Client: The target is the transcriptional antiterminator Rof, from Pseudomonadota.

Target sequence: MIAGGAYQPIACAQHERLEFAVLRRIPLWLHYLAEDGQEHEASVMPLDVQTRQSGEWLVMRYADGSTGELRLDHLQYFEERPSAGGSDKI

Starting nanobody, numbered sequentially along the chain: QVQLVESGGGLVQAGGSLRLSCAASGRTETESPNGWFRQAPGKERESVAAILRSKHYTHYADSVKGRFTISRDNSKNTVYLQMNSLKPEDTAVYYCAAYFKNKKNRGRYRQYWGQGTQVTVSS

Folding the sequences together gives this model.
Amino acid sequence: MIAGGAYQPIACAQHERLEFAVLRRIPLWLHYLAEDGQEHEASVMPLDVQTRQSGEWLVMRYADGSTGELRLDHLQYFEERPSAGGSDKI
Amino acid sequence: QVQLVESGGGLVQAGGSLRLSCAASGRTETESPNGWFRQAPGKERESVAAILRSKHYTHYADSVKGRFTISRDNSKNTVYLQMNSLKPEDTAVYYCAAYFKNKKNRGRYRQYWGQGTQVTVSS
Repeated sequence: MIAGGAYQPIACAQHERLEFAVLRRIPLWLHYLAEDGQEHEASVMPLDVQTRQSGEWLVMRYADGSTGELRLDHLQYFEERPSAGGSDKI
Repeated sequence: QVQLVESGGGLVQAGGSLRLSCAASGRTETESPNGWFRQAPGKERESVAAILRSKHYTHYADSVKGRFTISRDNSKNTVYLQMNSLKPEDTAVYYCAAYFKNKKNRGRYRQYWGQGTQVTVSS
């Protein structure tokens, strides 16, 4: 229940998965709810996970090289997708 | 303020061993997710090993698996990287990275980095 942007913390285990992905340099496949109410999917490189006054955030790099930030309670699903130049998924 | 300090680097002949240490100073909060990274001249920084806070999960890059071991001593708030069977290709600056929970309520939580320690493996 997110009305007006109030942050709802995610489970500690999921937060730790994101931290571990950052420390391993493992790409993530994300499903998230944007502010326009639409679901989006993206492949990203997680750069950092941070606590700020407005909640907890994933700092990430998109495939096109641009960077972005996602508040963790807007993240609906993610999975670790290691990639090494087009070989099998890991 | 939290600082990470790497130590244990140096010059060693191929086939030798070194143990790197990453000690957190300033605060003694422990059991943080930690990782070791390295960067050789002209190359991008790469992950070498990582260890989870609450589980016995470790991860190693394929290039070091079987030769390097990451471990933690919670009583000293220190993470180690034992490097055995060193090769010239392991020459790099090694960096420690970690997440810390602040003992104060609602402190900032983010990734911290050390300044790095040089490892040089001669043939």

Consultant: The structures and effects I describe are a structural model's predictions, plausible but never verified by measurement.

Client: What's the effect of the nanobody mutations Ser32Lys/Asn34Ser on binding?

Consultant: Positive, the model predicts. Both sit in CDR1. Neither serine nor lysine at 32 holds a steady contact, and position 34 only grazes target Leu23 before and after. Binder Arg53 does gain a salt bridge to target Glu16, so the benefit may be indirect. Both mutations carry forward in the best design so far.

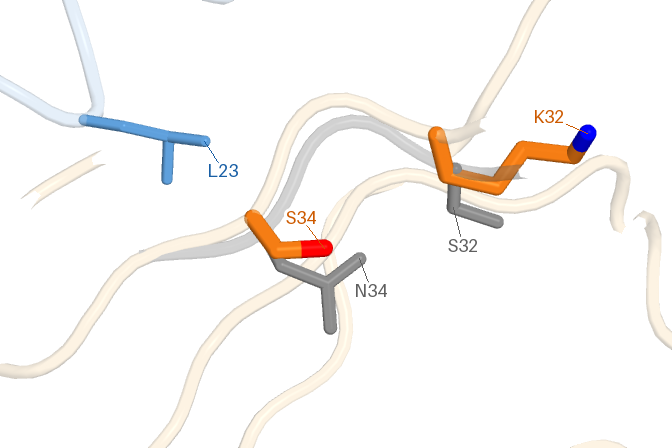
Ser32Lys/Asn34Ser near target Leu23, with old side chains in gray, new ones in orange and target residues in blue. In every panel, a dashed line is a polar contact in that particular model; only those that persist from model to model count as bonds in the text.

Client: Which way does Ala50Ser/Gln111Trp shift affinity?

Consultant: Sharply downward, in the prediction. Ala50 in CDR2 rests against target Phe20 and Leu23, while Gln111 in CDR3 hydrogen-bonds to the backbone of target Leu47. The mutant has no reliable bound pose. A hydroxyl may suit that greasy patch poorly, or tryptophan may be too bulky, but I can't separate the two.

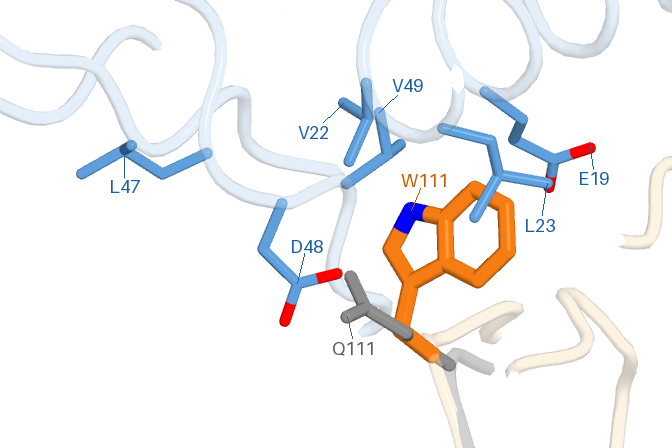
Gln111Trp laid onto the earlier pose, near target Val22, Leu23, Leu47 and Asp48.

Client: Is binding impaired by Tyr99Asp/Tyr109Leu?

Consultant: Yes, predicted binding is severely impaired. Both tyrosines, in CDR3, lie against target Glu19. Tyr99 also touches target Leu23 and Val49, and hydrogen-bonds to Asp48 and the Val49 backbone. The model can't place the mutant with confidence. Aspartate would bring negative charge near two acidic target residues, a plausible cause, though position 109 changes too.

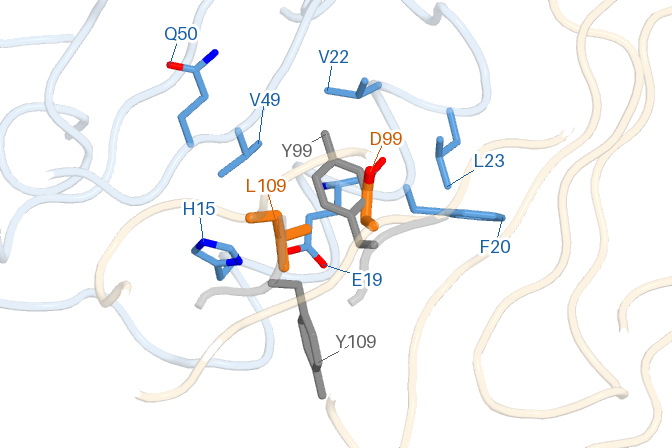
Tyr99Asp/Tyr109Leu laid onto the earlier pose, near target His15, Glu19, Leu23 and Val49.

Client: What does Tyr109Thr/Gln111Leu do to binding?

Consultant: The predicted effect is positive. Position 109 trades packing on target Glu19 for hydrogen bonds with target Thr51, including a backbone-to-backbone link. Position 111 gives up its bond to target Leu47, and its backbone now bonds to Asp48. Binder Arg45 adds a backbone hydrogen bond to target Arg25. Threonine favors extended chains, so the pair may help CDR3 line up along the target's strand. With both, this becomes the best design so far.

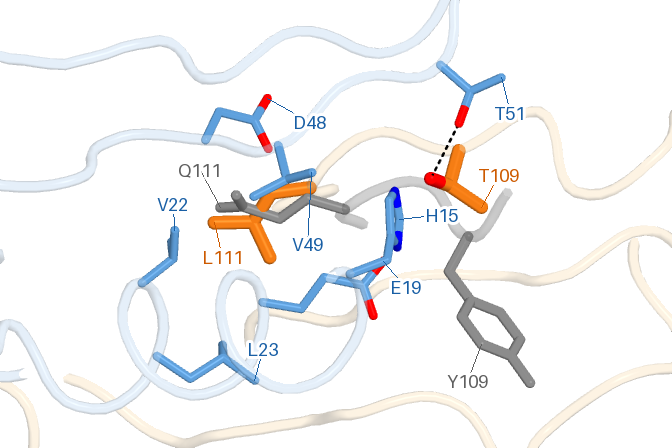
Tyr109Thr/Gln111Leu beside target Glu19, Asp48, Val49 and Thr51.

Client: In which direction does Arg108Tyr move affinity?

Consultant: Neither; predicted affinity is about the same. Arg108 in CDR3 only brushes target Thr51 and Gln53. Tyrosine packs against target Arg52 and Gln53, hydrogen-bonding to the latter's side chain and backbone. Those added contacts bring no clear gain, so arginine stays.

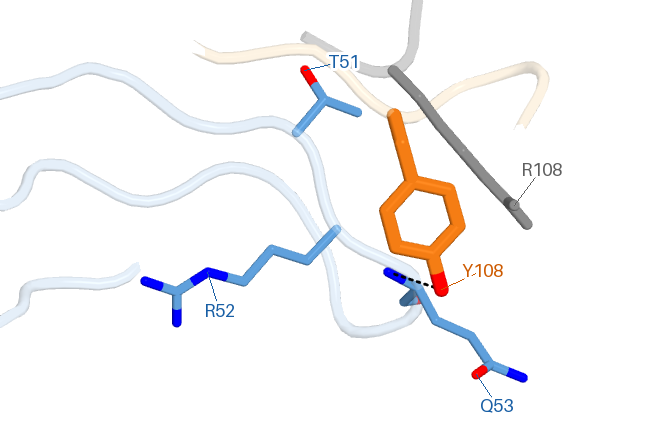
Arg108Tyr beside target Thr51, Arg52 and Gln53.

Client: Does Tyr99Ile/Thr109Val impair binding?

Consultant: Yes, it's predicted to. Ile99 packs against target Glu19, Leu23 and Val49, but can't make tyrosine's hydrogen bonds to Asp48 and Val49. Val109 keeps the backbone pairing with target Thr51 but lacks threonine's hydroxyl. Binder Arg45 and Ser47 also lose touch with target Arg25. Removing two hydroxyls probably costs more than the added packing returns.

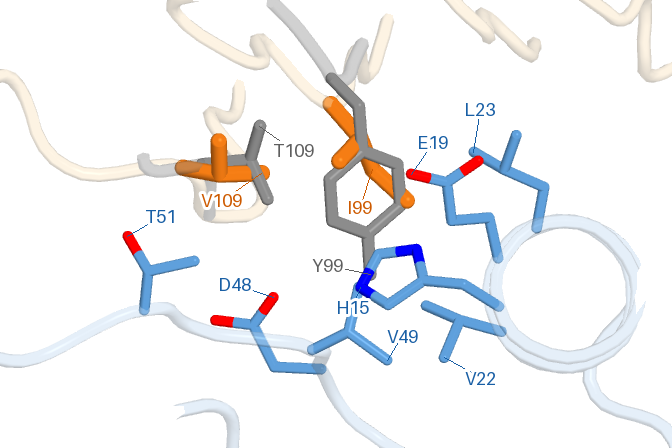
Tyr99Ile/Thr109Val near target Glu19, Leu23, Asp48, Val49 and Thr51.

Client: How does Lys32Ile affect binding?

Consultant: Neutral, by prediction. Neither side chain holds a steady target contact here, which may be why the charge is dispensable. Binder His59 picks up packing on target Phe20 without a clear benefit, and Lys32 stays.

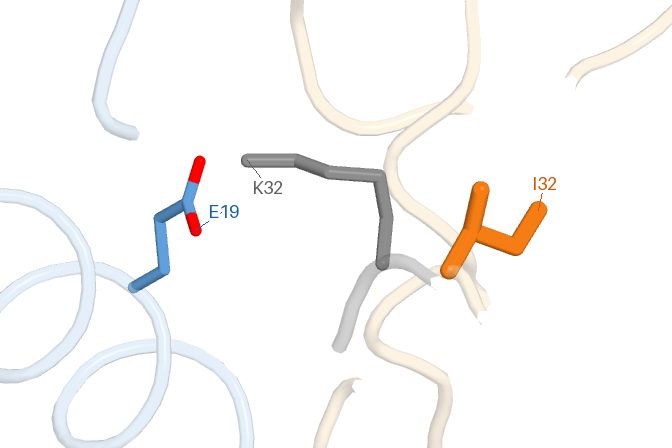
Lys32Ile near target Glu19.

Client: Where does Tyr99Arg send affinity?

Consultant: Steeply downward, the model suggests, and no dependable pose emerges. A positive charge might seem suited to target Glu19 and Asp48. But flexible arginine probably can't reproduce the way tyrosine's flat ring rests on Glu19 while its hydroxyl reaches Asp48 and the Val49 backbone.

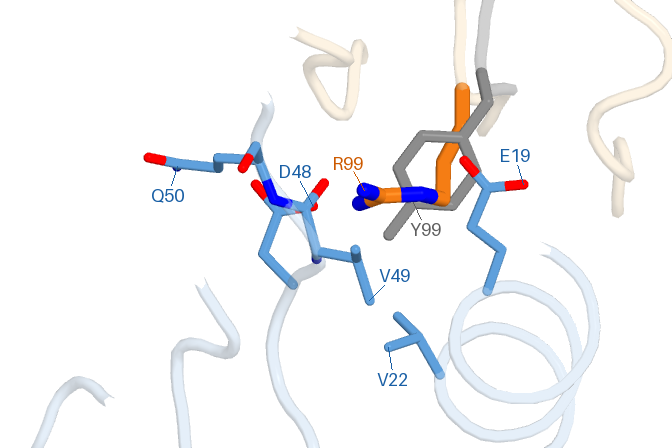
Tyr99Arg laid onto the earlier pose, near target Glu19, Asp48 and Val49.

Client: Is binding impaired by Pro33Thr/Arg108Tyr?

Consultant: No, it's predicted to be preserved. Pro33 in CDR1 only skims the target helix, whereas threonine nestles against its Glu19, Phe20 and Leu23. Tyr108 again lies against target Arg52 and Gln53, and binder Ser54 gains a hydrogen bond to target Glu16. The contacts don't explain the lack of improvement, and neither mutation is kept.

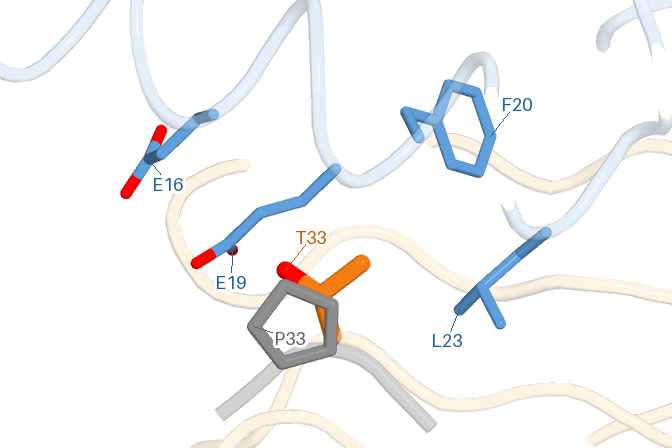
Pro33Thr beside target Glu16, Glu19, Phe20 and Leu23.

Client: What's the effect of Arg110His on binding?

Consultant: Positive, as modelled. Both residues at this CDR3 position pack against target Gln50, and binder Tyr99 gains packing on target Val49. The more compact histidine may let the loop settle against the strand, although so small a contact change is only a partial explanation. His110 joins the best design so far.

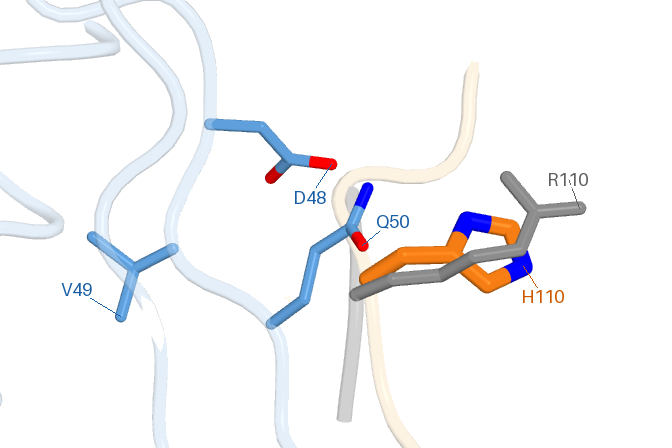
Arg110His beside target Asp48, Val49 and Gln50.

Client: Which way does Pro33Thr/Tyr99Ile shift affinity?

Consultant: Neither way; expected affinity is roughly unchanged. Ile99 loses tyrosine's hydrogen bonds and packs on target Glu19 and Val22. Where Pro33 just rests on Glu19, Thr33 hydrogen-bonds to it and also packs on target Phe20 and Leu23. Binder Arg53 moves its salt bridge from target Glu16 to Glu19, while binder Lys32 loses the one it has formed with Glu19. Gains on the helix may offset losses on the strand. The pair isn't adopted.

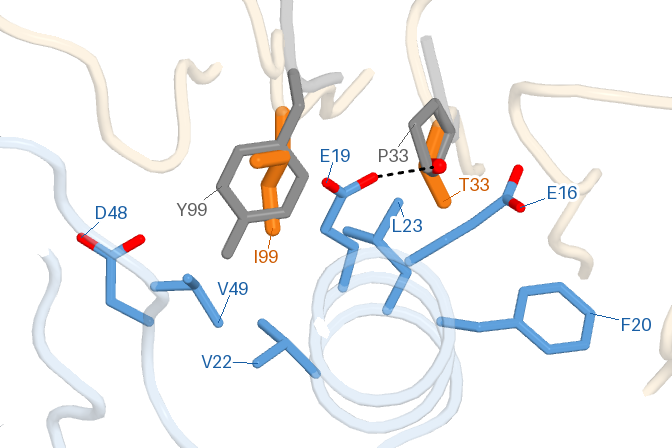
Pro33Thr/Tyr99Ile near target Glu19, Phe20, Val22, Leu23 and Asp48.

Client: Does Tyr99Ile on its own impair binding?

Consultant: Yes, greatly, in the prediction. Isoleucine touches target Glu19 and Leu23, but the hydrogen bonds to Asp48 and Val49 disappear, as does binder Lys32's salt bridge. This differs from the previous design only at position 33, suggesting that Thr33 compensates there by gripping the helix. With proline at 33, the tyrosine appears hard to replace.

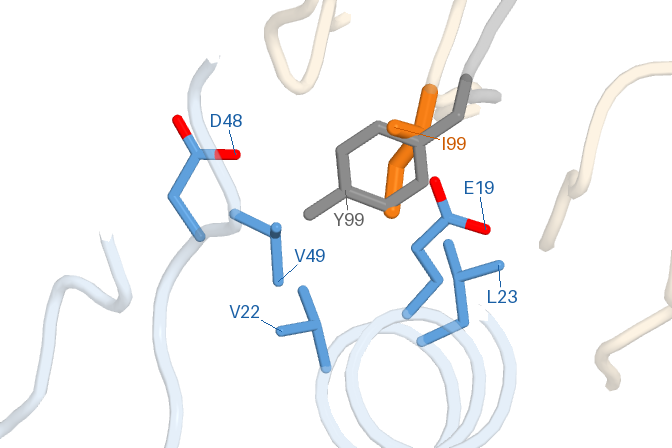
Tyr99Ile near target Glu19, Leu23, Asp48 and Val49.

Client: What's the effect of Glu31Ile/Arg106Asp?

Consultant: Neutral, the model says. Neither position 31 in CDR1 nor 106 in CDR3 steadily contacts the target, before or after. Binder Arg53's salt bridge to target Glu16 disappears at no clear cost, so it seems inessential. The best design so far stands.

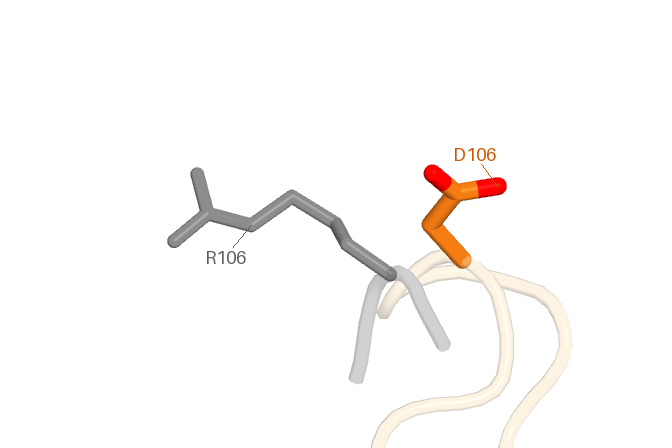
Arg106Asp, with no target residue close enough to be drawn.

Client: In which direction does Tyr57Thr move affinity?

Consultant: Neither; computed affinity holds about level. Tyr57 in CDR2 grazes target Phe20, and threonine packs against it. Binder Arg53 gains a backbone hydrogen bond to target Glu16, while binder Lys32 loses its bridge to Glu19. These changes may cancel, and Tyr57 stays.

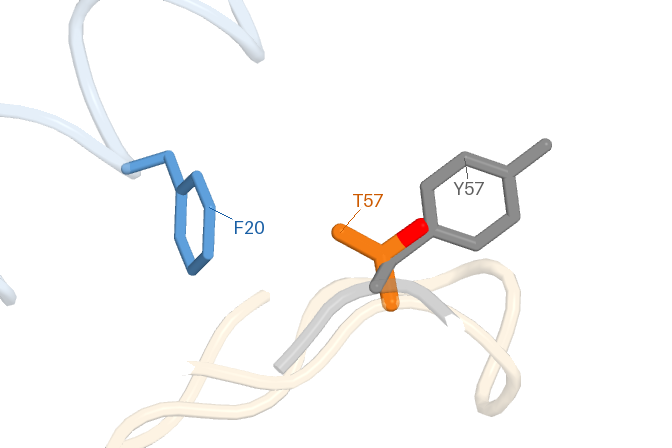
Tyr57Thr beside target Phe20.

Client: Is binding impaired by Ser34Ala/Arg108Tyr?

Consultant: No, the model expects it to be preserved. Alanine, like serine, hardly reaches target Leu23. Tyr108 turns glancing contacts into packing on target Thr51 and Arg52, and binder Arg53 swaps its salt bridge with target Glu16 for a backbone hydrogen bond. Tyrosine at 108 again adds contact without evident reward, and neither mutation is kept.

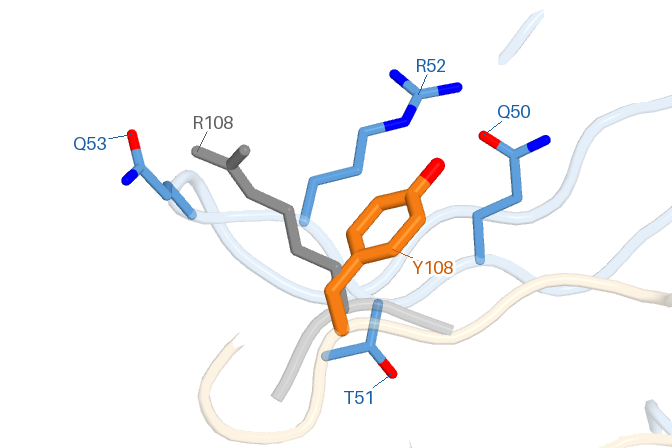
Arg108Tyr beside target Gln50, Thr51, Arg52 and Gln53.

Client: What does Lys55Ser/Lys103Leu do to binding?

Consultant: The predicted effect is neutral. These CDR2 and CDR3 positions have no steady target contact with either side chain, which probably explains why both charges can go. Binder Pro33 gains packing on target Glu16, with no clear advantage.

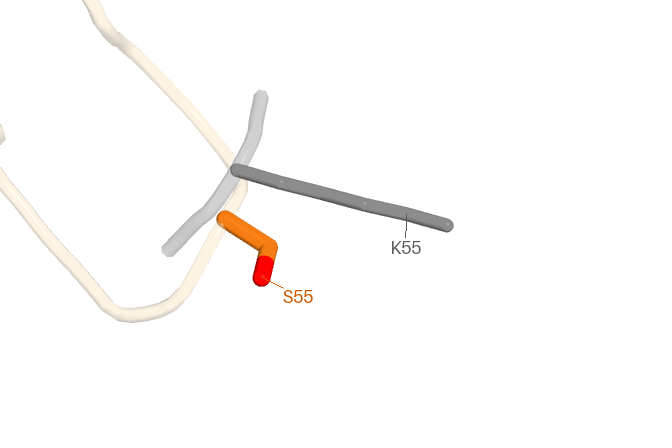
Lys55Ser, with no target residue close enough to be drawn.

Client: Which design is best overall?

Consultant: The one carrying Ser32Lys/Asn34Ser/Tyr109Thr/Arg110His/Gln111Leu. It is predicted to bind far better than the starting nanobody, though its modelled interface is only moderately confident.

Final sequence: QVQLVESGGGLVQAGGSLRLSCAASGRTETEKPSGWFRQAPGKERESVAAILRSKHYTHYADSVKGRFTISRDNSKNTVYLQMNSLKPEDTAVYYCAAYFKNKKNRGRTHLYWGQGTQVTVSS

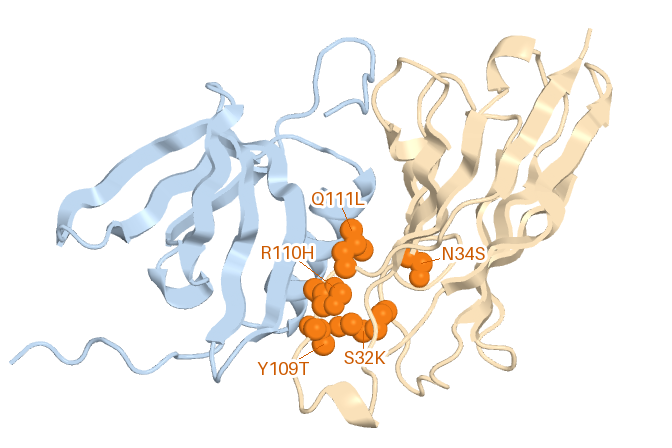
The whole final complex, with the target pale blue, the binder pale orange and side chains that differ from the start as orange spheres.

Client: What does this target want from a binder?

Consultant: The predictions favor gripping both its helix, from Glu16 to Arg24, and its strand, from Asp48 to Thr51. Binder Tyr99 links the two, with a ring for packing and a hydroxyl for hydrogen bonds. Along the strand, they favor threonine at binder position 109, histidine at 110 and leucine at 111, with backbone hydrogen bonds doing much of the apparent work. Thr109 and Leu111 arrive together, so they share the credit.

On the helix, the favored design covers target Phe20 and Leu23 with nonpolar Ala50, Leu52 and framework Phe37, while binder Ser47 and His59 meet target Arg24. Binder Lys32 and Arg53 pair with the helix's glutamates, but those salt bridges can be lost at little predicted cost.

The predictions argue against charged residues at binder position 99, against isoleucine there without support from Thr33, and against combining Ser50 with Trp111. Extra packing at 57 or 108, or altered charges at 31, 55, 103 and 106, offers no clear predicted gain.